Lessons from a minibinder designed against a general stress protein

The starting design is an 81-residue minibinder with three helices, modelled against a general stress protein from Burkholderiales, or possibly one domain of it. All structures and outcomes here are computed, with effects on binding inferred from predicted complexes rather than measured.

Target: MNKTVTDSTEARSTLWDLIKDIRFAMFTTRHDNGHLHSRPMTTQNSKLDEDQNLWFFMSRKGDPVADFEAEPNVNVSYADTGADSYVSVSGTAAVVDDLAKKQQLWSKMAEAWFPGGVTDPDLALVRVKITHANYWDVKESKVVQLFKMAKAAITGQPPTDLGEHGEIRMN

Starting design: VSVDLSEEEILDYIEMIRLMVRFSGEMTERLFEHAKRLLRDLSEDPGISPSVRRKAAEALAYLIDNYPEARRRYKARRRAR

Predicted complex (target, then binder):
């Protein structure tokens, strides 16, 4: 069961650590037929700071843009099954017209998708303003967690470090 | 097109091209023409391993074979909304 966690620097840092190495997120939008549509996207952030935004480059004329312009509530999901780590981000998406931000986020991979560069007419810079995030993280291996449980039983103290589950509200 | 991608980045690009065509067809005609040229250049680049060159060639063939129908379906869905 998730509990609400007041936003903090630690929670943002934890969230970023969980998603920074996950190559593809599933970006979910509500289509005008009422169905939820998802597709892989690459998060463009180099960090998650006080702005609490996720950044993406997309085709300006694509379905995701059309969907969230009609219904801005979106979900961005990350999974690392090898690390047993999962993140669900809820937020509102918008195309932002910010050349400086496009330049800041630009990469050789972005250029492979958008050969016209930061002024490519097909390019949309998309901001997801995070309003809510849930994460499930096992920071330690099963072996280490079992060792901590055994130590707690020997000392008579309950274990306090059996992984991490949190919810971030972005107000 | 002069893009200095690592072999891991090339494989990521190839994977995303295949997913984008398979699931959406929203790739613009400009991006399609660019992707074709880039994949062709990668498939012929002797500085890239034979395995990755082969994957680039396969992705190029896939893109050429599947993009027109995927694009047609995408445009039909947009009109039906």
């Amino acid at each position: 069961m998730n509990k609400t966690v007041t936003d903090s620097t630690e929670a943002r840092s934890t969230l970023w650590d969980l998603i920074k190495d996950i190559r593809f997120a599933m970006f979910t939008t509500r289509h005008d037929n009422g169905h939820l549509h998802s597709r892989p996207m690459t998060t463009q952030n180099s960090k998650l700071d006080e702005d609490q935004n996720l950044w993406f480059f997309m085709s300006r004329k694509g379905d995701p843009v059309a969907d969230f312009e009609a219904e801005p509530n979106v979900n961005v999901s990350y999974a690392d099954t090898g690390a047993d780590s999962y993140v669900s981000v809820s937020g509102t998406a918008a195309v932002v017209d910010d050349l400086a931000k496009k330049q800041q986020l630009w990469s050789k991979m972005a250029e492979a998708w958008f050969p016209g560069g930061v002024t490519d007419p097909d390019l949309a810079l998309v901001r997801v303003k995070i309003t809510h995030a849930n994460y499930w993280d096992v920071k330690e291996s099963k072996v280490v967690q079992l060792f901590k449980m055994a130590k707690a039983a020997i000392t008579g103290q309950p274990p306090t470090d059996l992984g991490e589950h949190g919810e971030i509200r972005m107000n | 097109v002069s893009v200095d991608l690592s072999e891991e980045e090339i494989l990521d690009y190839i994977e995303m091209i295949r997913l984008m065509v398979r699931f959406s067809g929203e790739m613009t005609e400009r991006l399609f023409e660019h992707a074709k040229r880039l994949l062709r250049d990668l498939s012929e680049d002797p500085g890239i391993s034979p395995s990755v060159r082969r994957k680039a060639a396969e992705a190029l063939a896939y893109l050429i074979d599947n993009y027109p129908e995927a694009r047609r379906r995408y445009k039909a869905r947009r009109r039906a909304r």

The binder's first helix lies across the target's Arg23, Phe24, Pro40, Met109 and Trp113. Its second helix meets Ala112, Pro115 and the acidic pair Asp120 and Asp122, while its third helix and tail reach His31 and Asp63. Each variant is made from the running best and compared with it.

The first variant, H34R, ranks far lower. The binder's His34, in the second helix, hydrogen-bonds to the backbone of target Ala112 and rests against Pro115. Arginine is longer, more flexible and charged, but the variant cannot be placed reliably, so the cause is unclear.

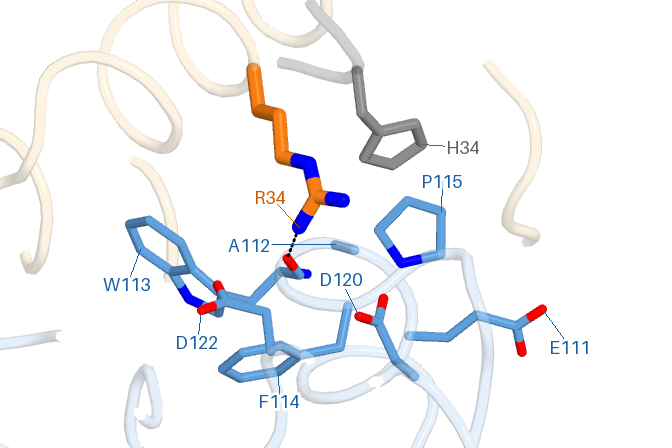
H34R near target Ala112 and Pro115, with the old side chain gray, the new one orange and target residues blue. Each close-up shows one of several predicted models, with close polar atoms joined by dashes; the text goes by what most predictions agree on, which may be fewer bonds.

E9F brings a large predicted loss. Glu9, in the binder's first helix, lies against target Met109. An aromatic ring might seem a good partner for methionine, yet no dependable complex emerges. The site may suit a flexible acid better than a bulky ring.

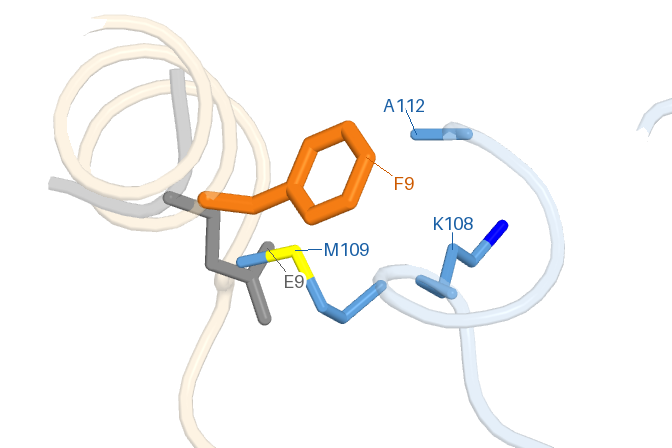
E9F beside target Lys108, Met109 and Ala112.

E26K is disfavored by the calculation. Glu26, in the loop after the binder's first helix, hydrogen-bonds to the backbone of target Asp63 while sitting near its negative charge. Lysine would remove that repulsion, but it cannot accept the hydrogen bond, and the binding mode becomes uncertain.

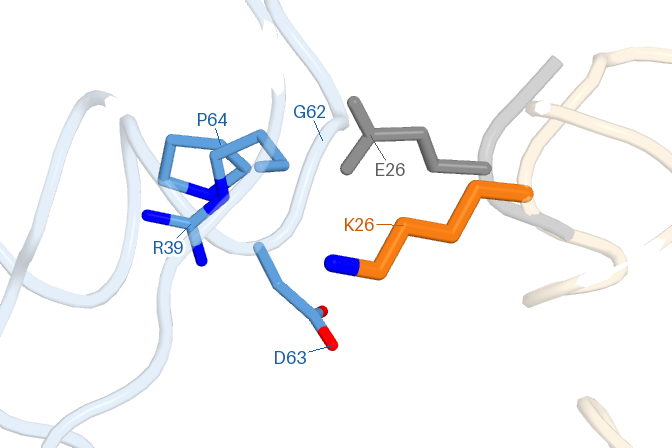
E26K with target Arg39, Asp63 and Pro64.

Y13F is expected to enhance affinity and becomes the running best. In the first helix, Tyr13 touches target Met109, Ala112 and Trp113, and Phe13 keeps Met109 and Trp113. This greasy patch plausibly prefers a ring without a hydroxyl. Elsewhere, the binder's Glu26 trades its backbone hydrogen bond for a salt bridge with target Arg39, so the benefit may not be purely local.

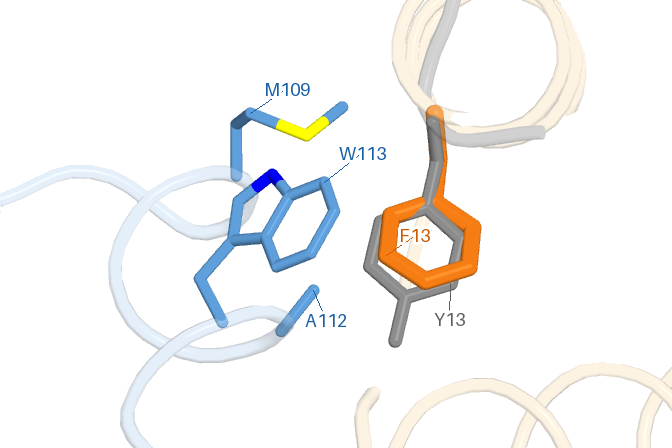
Y13F against target Met109, Ala112 and Trp113.

E26D is predicted to weaken binding sharply. The binder's Glu26 now pairs with target Arg39 and touches Pro64. Aspartate keeps the charge but is one carbon shorter, and its complex is poorly defined, suggesting that reach matters too.

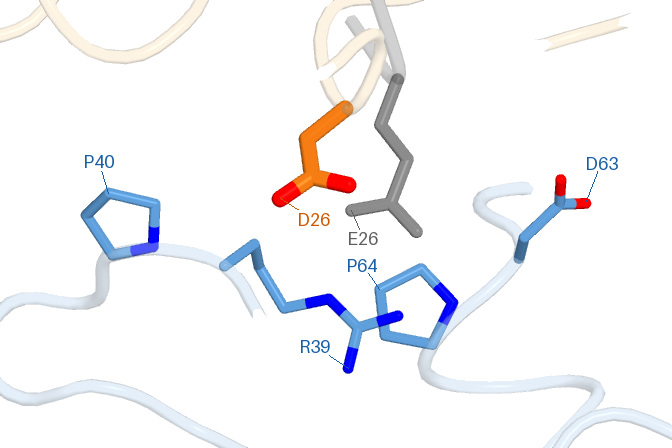
E26D, superposed on the running best's pose, near target Arg39 and Pro64.

D4Y+F13Y+E26A ranks much lower. It enlarges binder Asp4, which only grazes target Lys108, restores the hydroxyl at position 13, and removes the acid that pairs with target Arg39. No reliable arrangement results. The last two changes are reasonable suspects, but their shares cannot be separated.

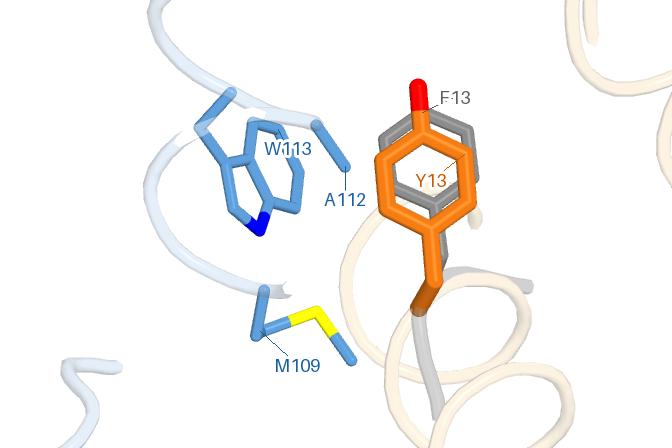
F13Y beside target Met109, Ala112 and Trp113.

D4A+E9R+M16V is strongly disfavored. Besides trimming Asp4, it reverses the binder's charge beside target Met109 and shortens Met16, which spans target Phe24 and Trp113 from the first helix. Valine has less reach and suits helices less well, though any of the changes could contribute to the unsettled complex.

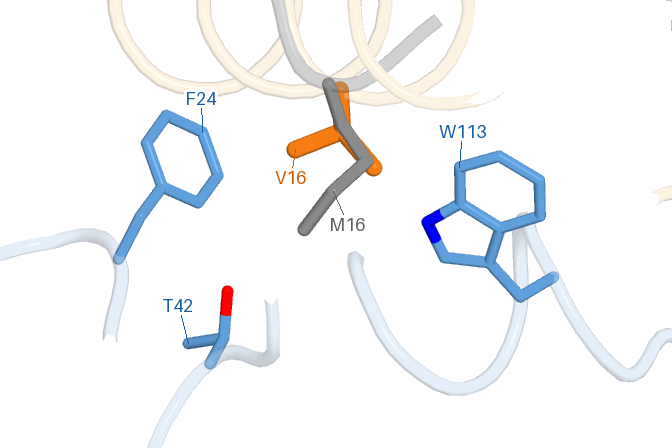
M16V, overlaid on the running best's pose, with target Phe24 and Trp113.

E26D+L31E+H34R gives another large predicted loss, with no trustworthy placement. It combines two changes already disfavored singly with a new acid at binder Leu31, a second-helix residue that lightly brushes target Ser59, Trp113 and Asp122. The result says little about L31E itself.

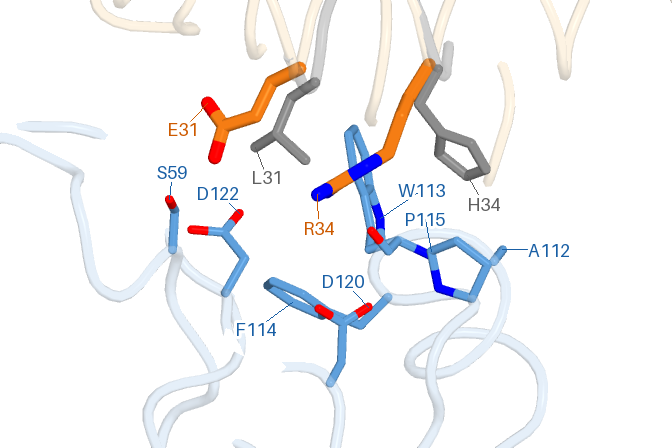
H34R and L31E, superposed on the running best's pose, near target Trp113, Pro115 and Asp122.

L19I is expected to reduce affinity greatly. Leu19, in the binder's first helix, nestles against target Phe24 and Pro40. Isoleucine is the same size but branches next to the backbone, and the model no longer settles on a binding mode. Shape seems to count beyond hydrophobicity.

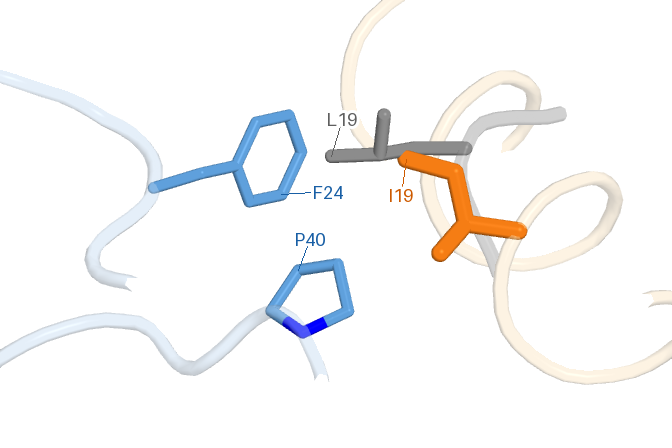
L19I at target Phe24 and Pro40.

L19V also ranks far lower and leaves the complex uncertain. Valine shares that early branch and is shorter, so it probably cannot fill the space between target Phe24 and Pro40 as leucine does.

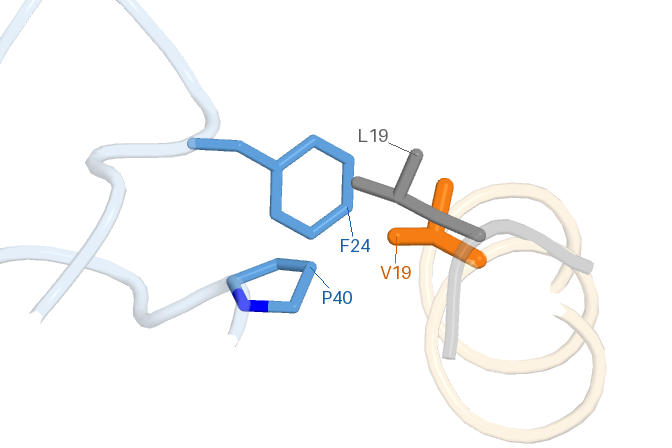
L19V next to target Phe24 and Pro40.

For D12N, the predicted loss is large. Asp12, in the binder's first helix, forms a salt bridge with target Arg23. Asparagine has nearly the same shape without the charge, and it yields no convincing complex, which points to the ion pair as important.

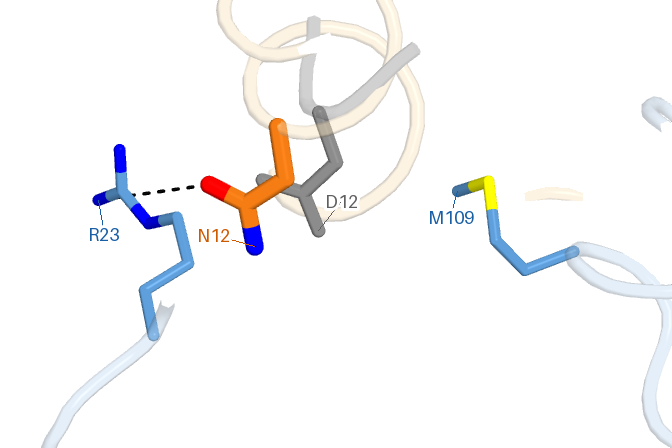
D12N with target Arg23 and Met109.

R77W ranks higher and is carried forward. In the binder's third helix, Arg77 makes only glancing contact with target Asn33. Trp77 lies against target His31, His35 and His37 and forms a backbone hydrogen bond with Asn33, while binder Ala80 loses its own bond to that residue. The broad indole likely offers the histidine cluster a surface that arginine did not.

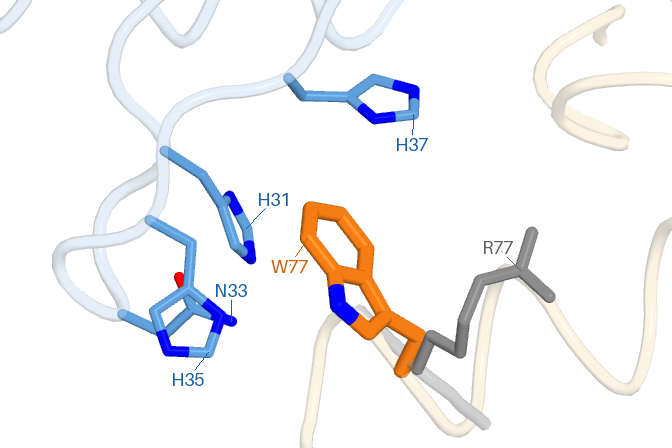
R77W among target His31, Asn33, His35 and His37.

L19R is heavily disfavored by the calculation, and its position on the target is unresolved. It replaces the binder leucine at target Phe24 and Pro40 with a long, charged chain, presumably a poor match for two nonpolar rings.

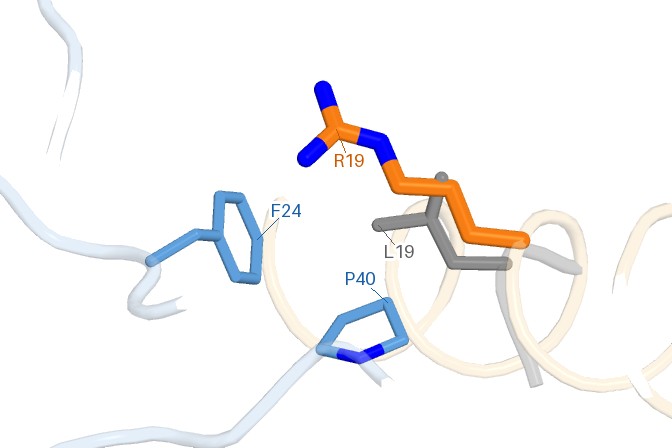
L19R facing target Phe24 and Pro40.

L5R+T28I+R78L is predicted to weaken binding greatly. Leu5, near the binder's N-terminus, touches target Lys108 and Ala112, and the loop residue Thr28 skims Ser59 and Gly62. Arg78, in the third helix, hydrogen-bonds to target His31 and forms salt bridges with Asp63 and Asp67. Losing those bridges or adding a positive charge near Lys108 could explain the ill-defined complex, but neither is isolated.

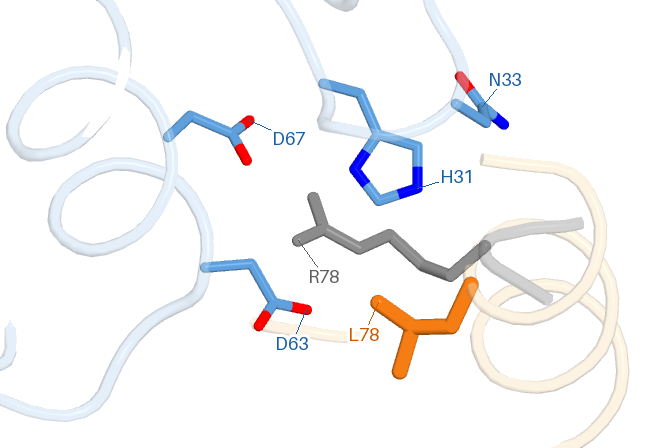
R78L, overlaid on the running best's pose, near target His31, Asp63 and Asp67.

F23L+H34R+R72Q is a predicted gain and becomes the running best. In the binder's first helix, Phe23 had no consistent partner, whereas Leu23 reaches target Met26. Arg34 keeps the histidine's hydrogen bond to the Ala112 backbone and its contacts with Trp113 and Pro115. Position 72, in the third helix, has no lasting target contact before or after. The new hydrophobic contact may help, but no single change can take the credit. H34R, so costly in the starting design, is tolerated in this company, and the contacts do not explain why.

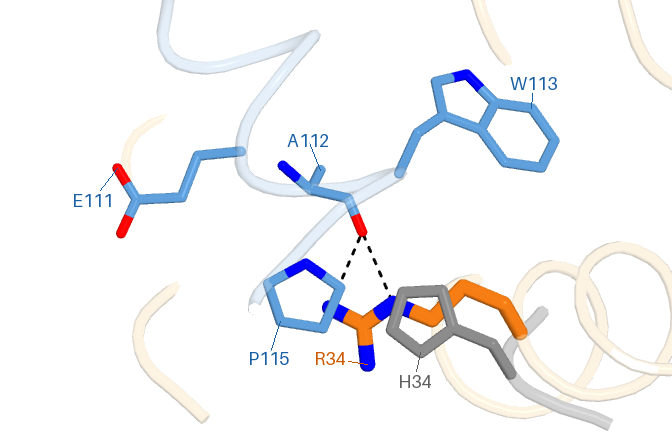
H34R beside target Ala112, Trp113 and Pro115.

L31E, now on its own, ranks far lower. By this stage the binder's Leu31 fits against target Ser59, Trp113 and Phe114. Glu31 loses Phe114 and hardly meets the other two. An acid probably fares badly beside these aromatic rings, with target Asp122 nearby.

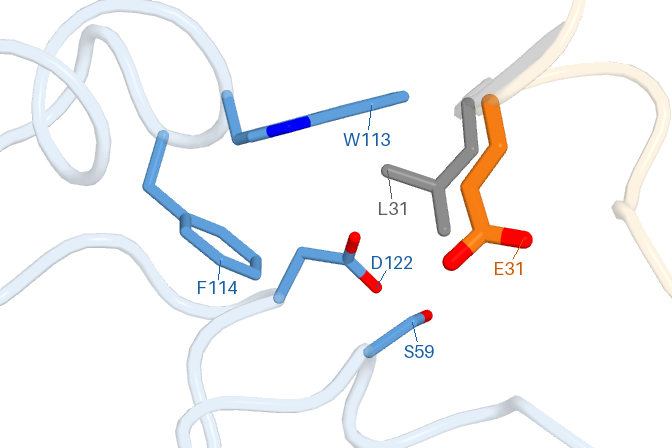
L31E with target Ser59, Trp113, Phe114 and Asp122.

L19M is expected to reduce affinity. The binder's Met19 keeps target Pro40 but loses Phe24, and neighboring Met16 loses its contact with Pro40. Methionine costs less than the other replacements here did, yet leucine's forked tip seems best at meeting both rings.

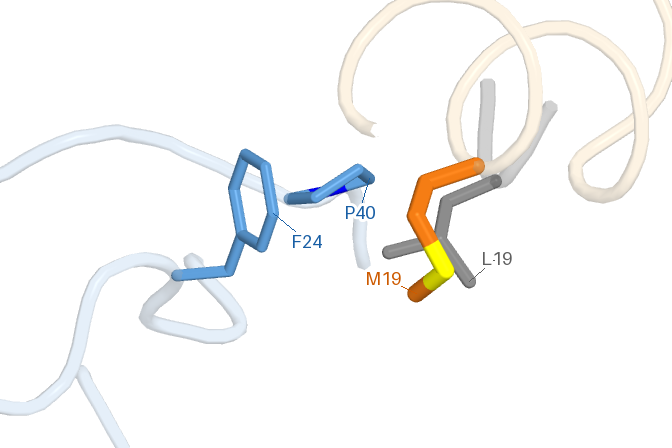
L19M near target Phe24 and Pro40.

E26Y produces a large predicted loss. The binder's Glu26 touches target His37, Arg39 and Pro64 and still pairs with Arg39. Tyrosine removes the charge, adds bulk and leaves no credible placement. Despite nearby target Asp63 and Asp67, every replacement tried here is disfavored, suggesting that glutamate's charge and length are needed together.

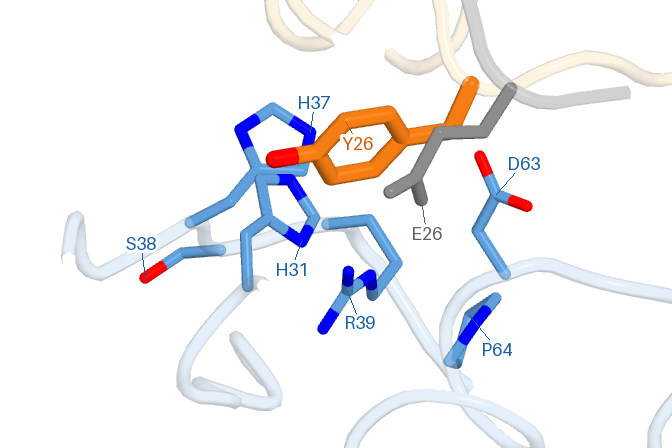
E26Y, superposed on the running best's pose, near target His37, Arg39 and Pro64.

The best design overall carries Y13F+F23L+H34R+R72Q+R77W. It ranks far higher than the start, and its interface is predicted with confidence.

Final design: VSVDLSEEEILDFIEMIRLMVRLSGEMTERLFERAKRLLRDLSEDPGISPSVRRKAAEALAYLIDNYPEARQRYKAWRRAR

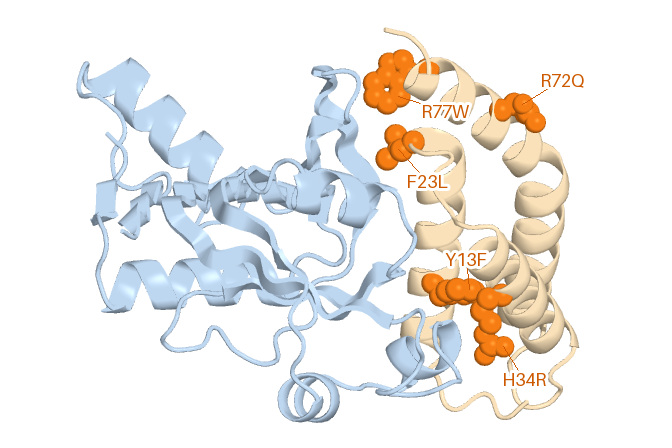
The final complex, with the target pale blue, the binder pale orange and the side chains that differ from the start as orange spheres.

Against this target, the predictions favor well-fitted nonpolar side chains: phenylalanine at binder position 13 against target Met109 and Trp113, leucine at 19 against Phe24 and Pro40, leucine at 31 against Trp113 and Phe114, and tryptophan at 77 against the histidine cluster. Binder Met16 and Leu23 extend this surface, though neither was tested alone.

They also favor binder Asp12 opposite target Arg23 and binder Glu26 opposite Arg39. The model further pairs binder Arg30 with target Asp120 and Asp122, and Arg78 with Asp63 and Asp67, though their individual value is not established. Position 34 hydrogen-bonds to the target's Ala112 backbone as histidine or arginine, with arginine tolerated only in one combination. The calculations argue against phenylalanine at 9, charges at 19 or 31, and seemingly mild changes that alter leucine's shape at 19, neutralize the acid at 12 or shorten the one at 26.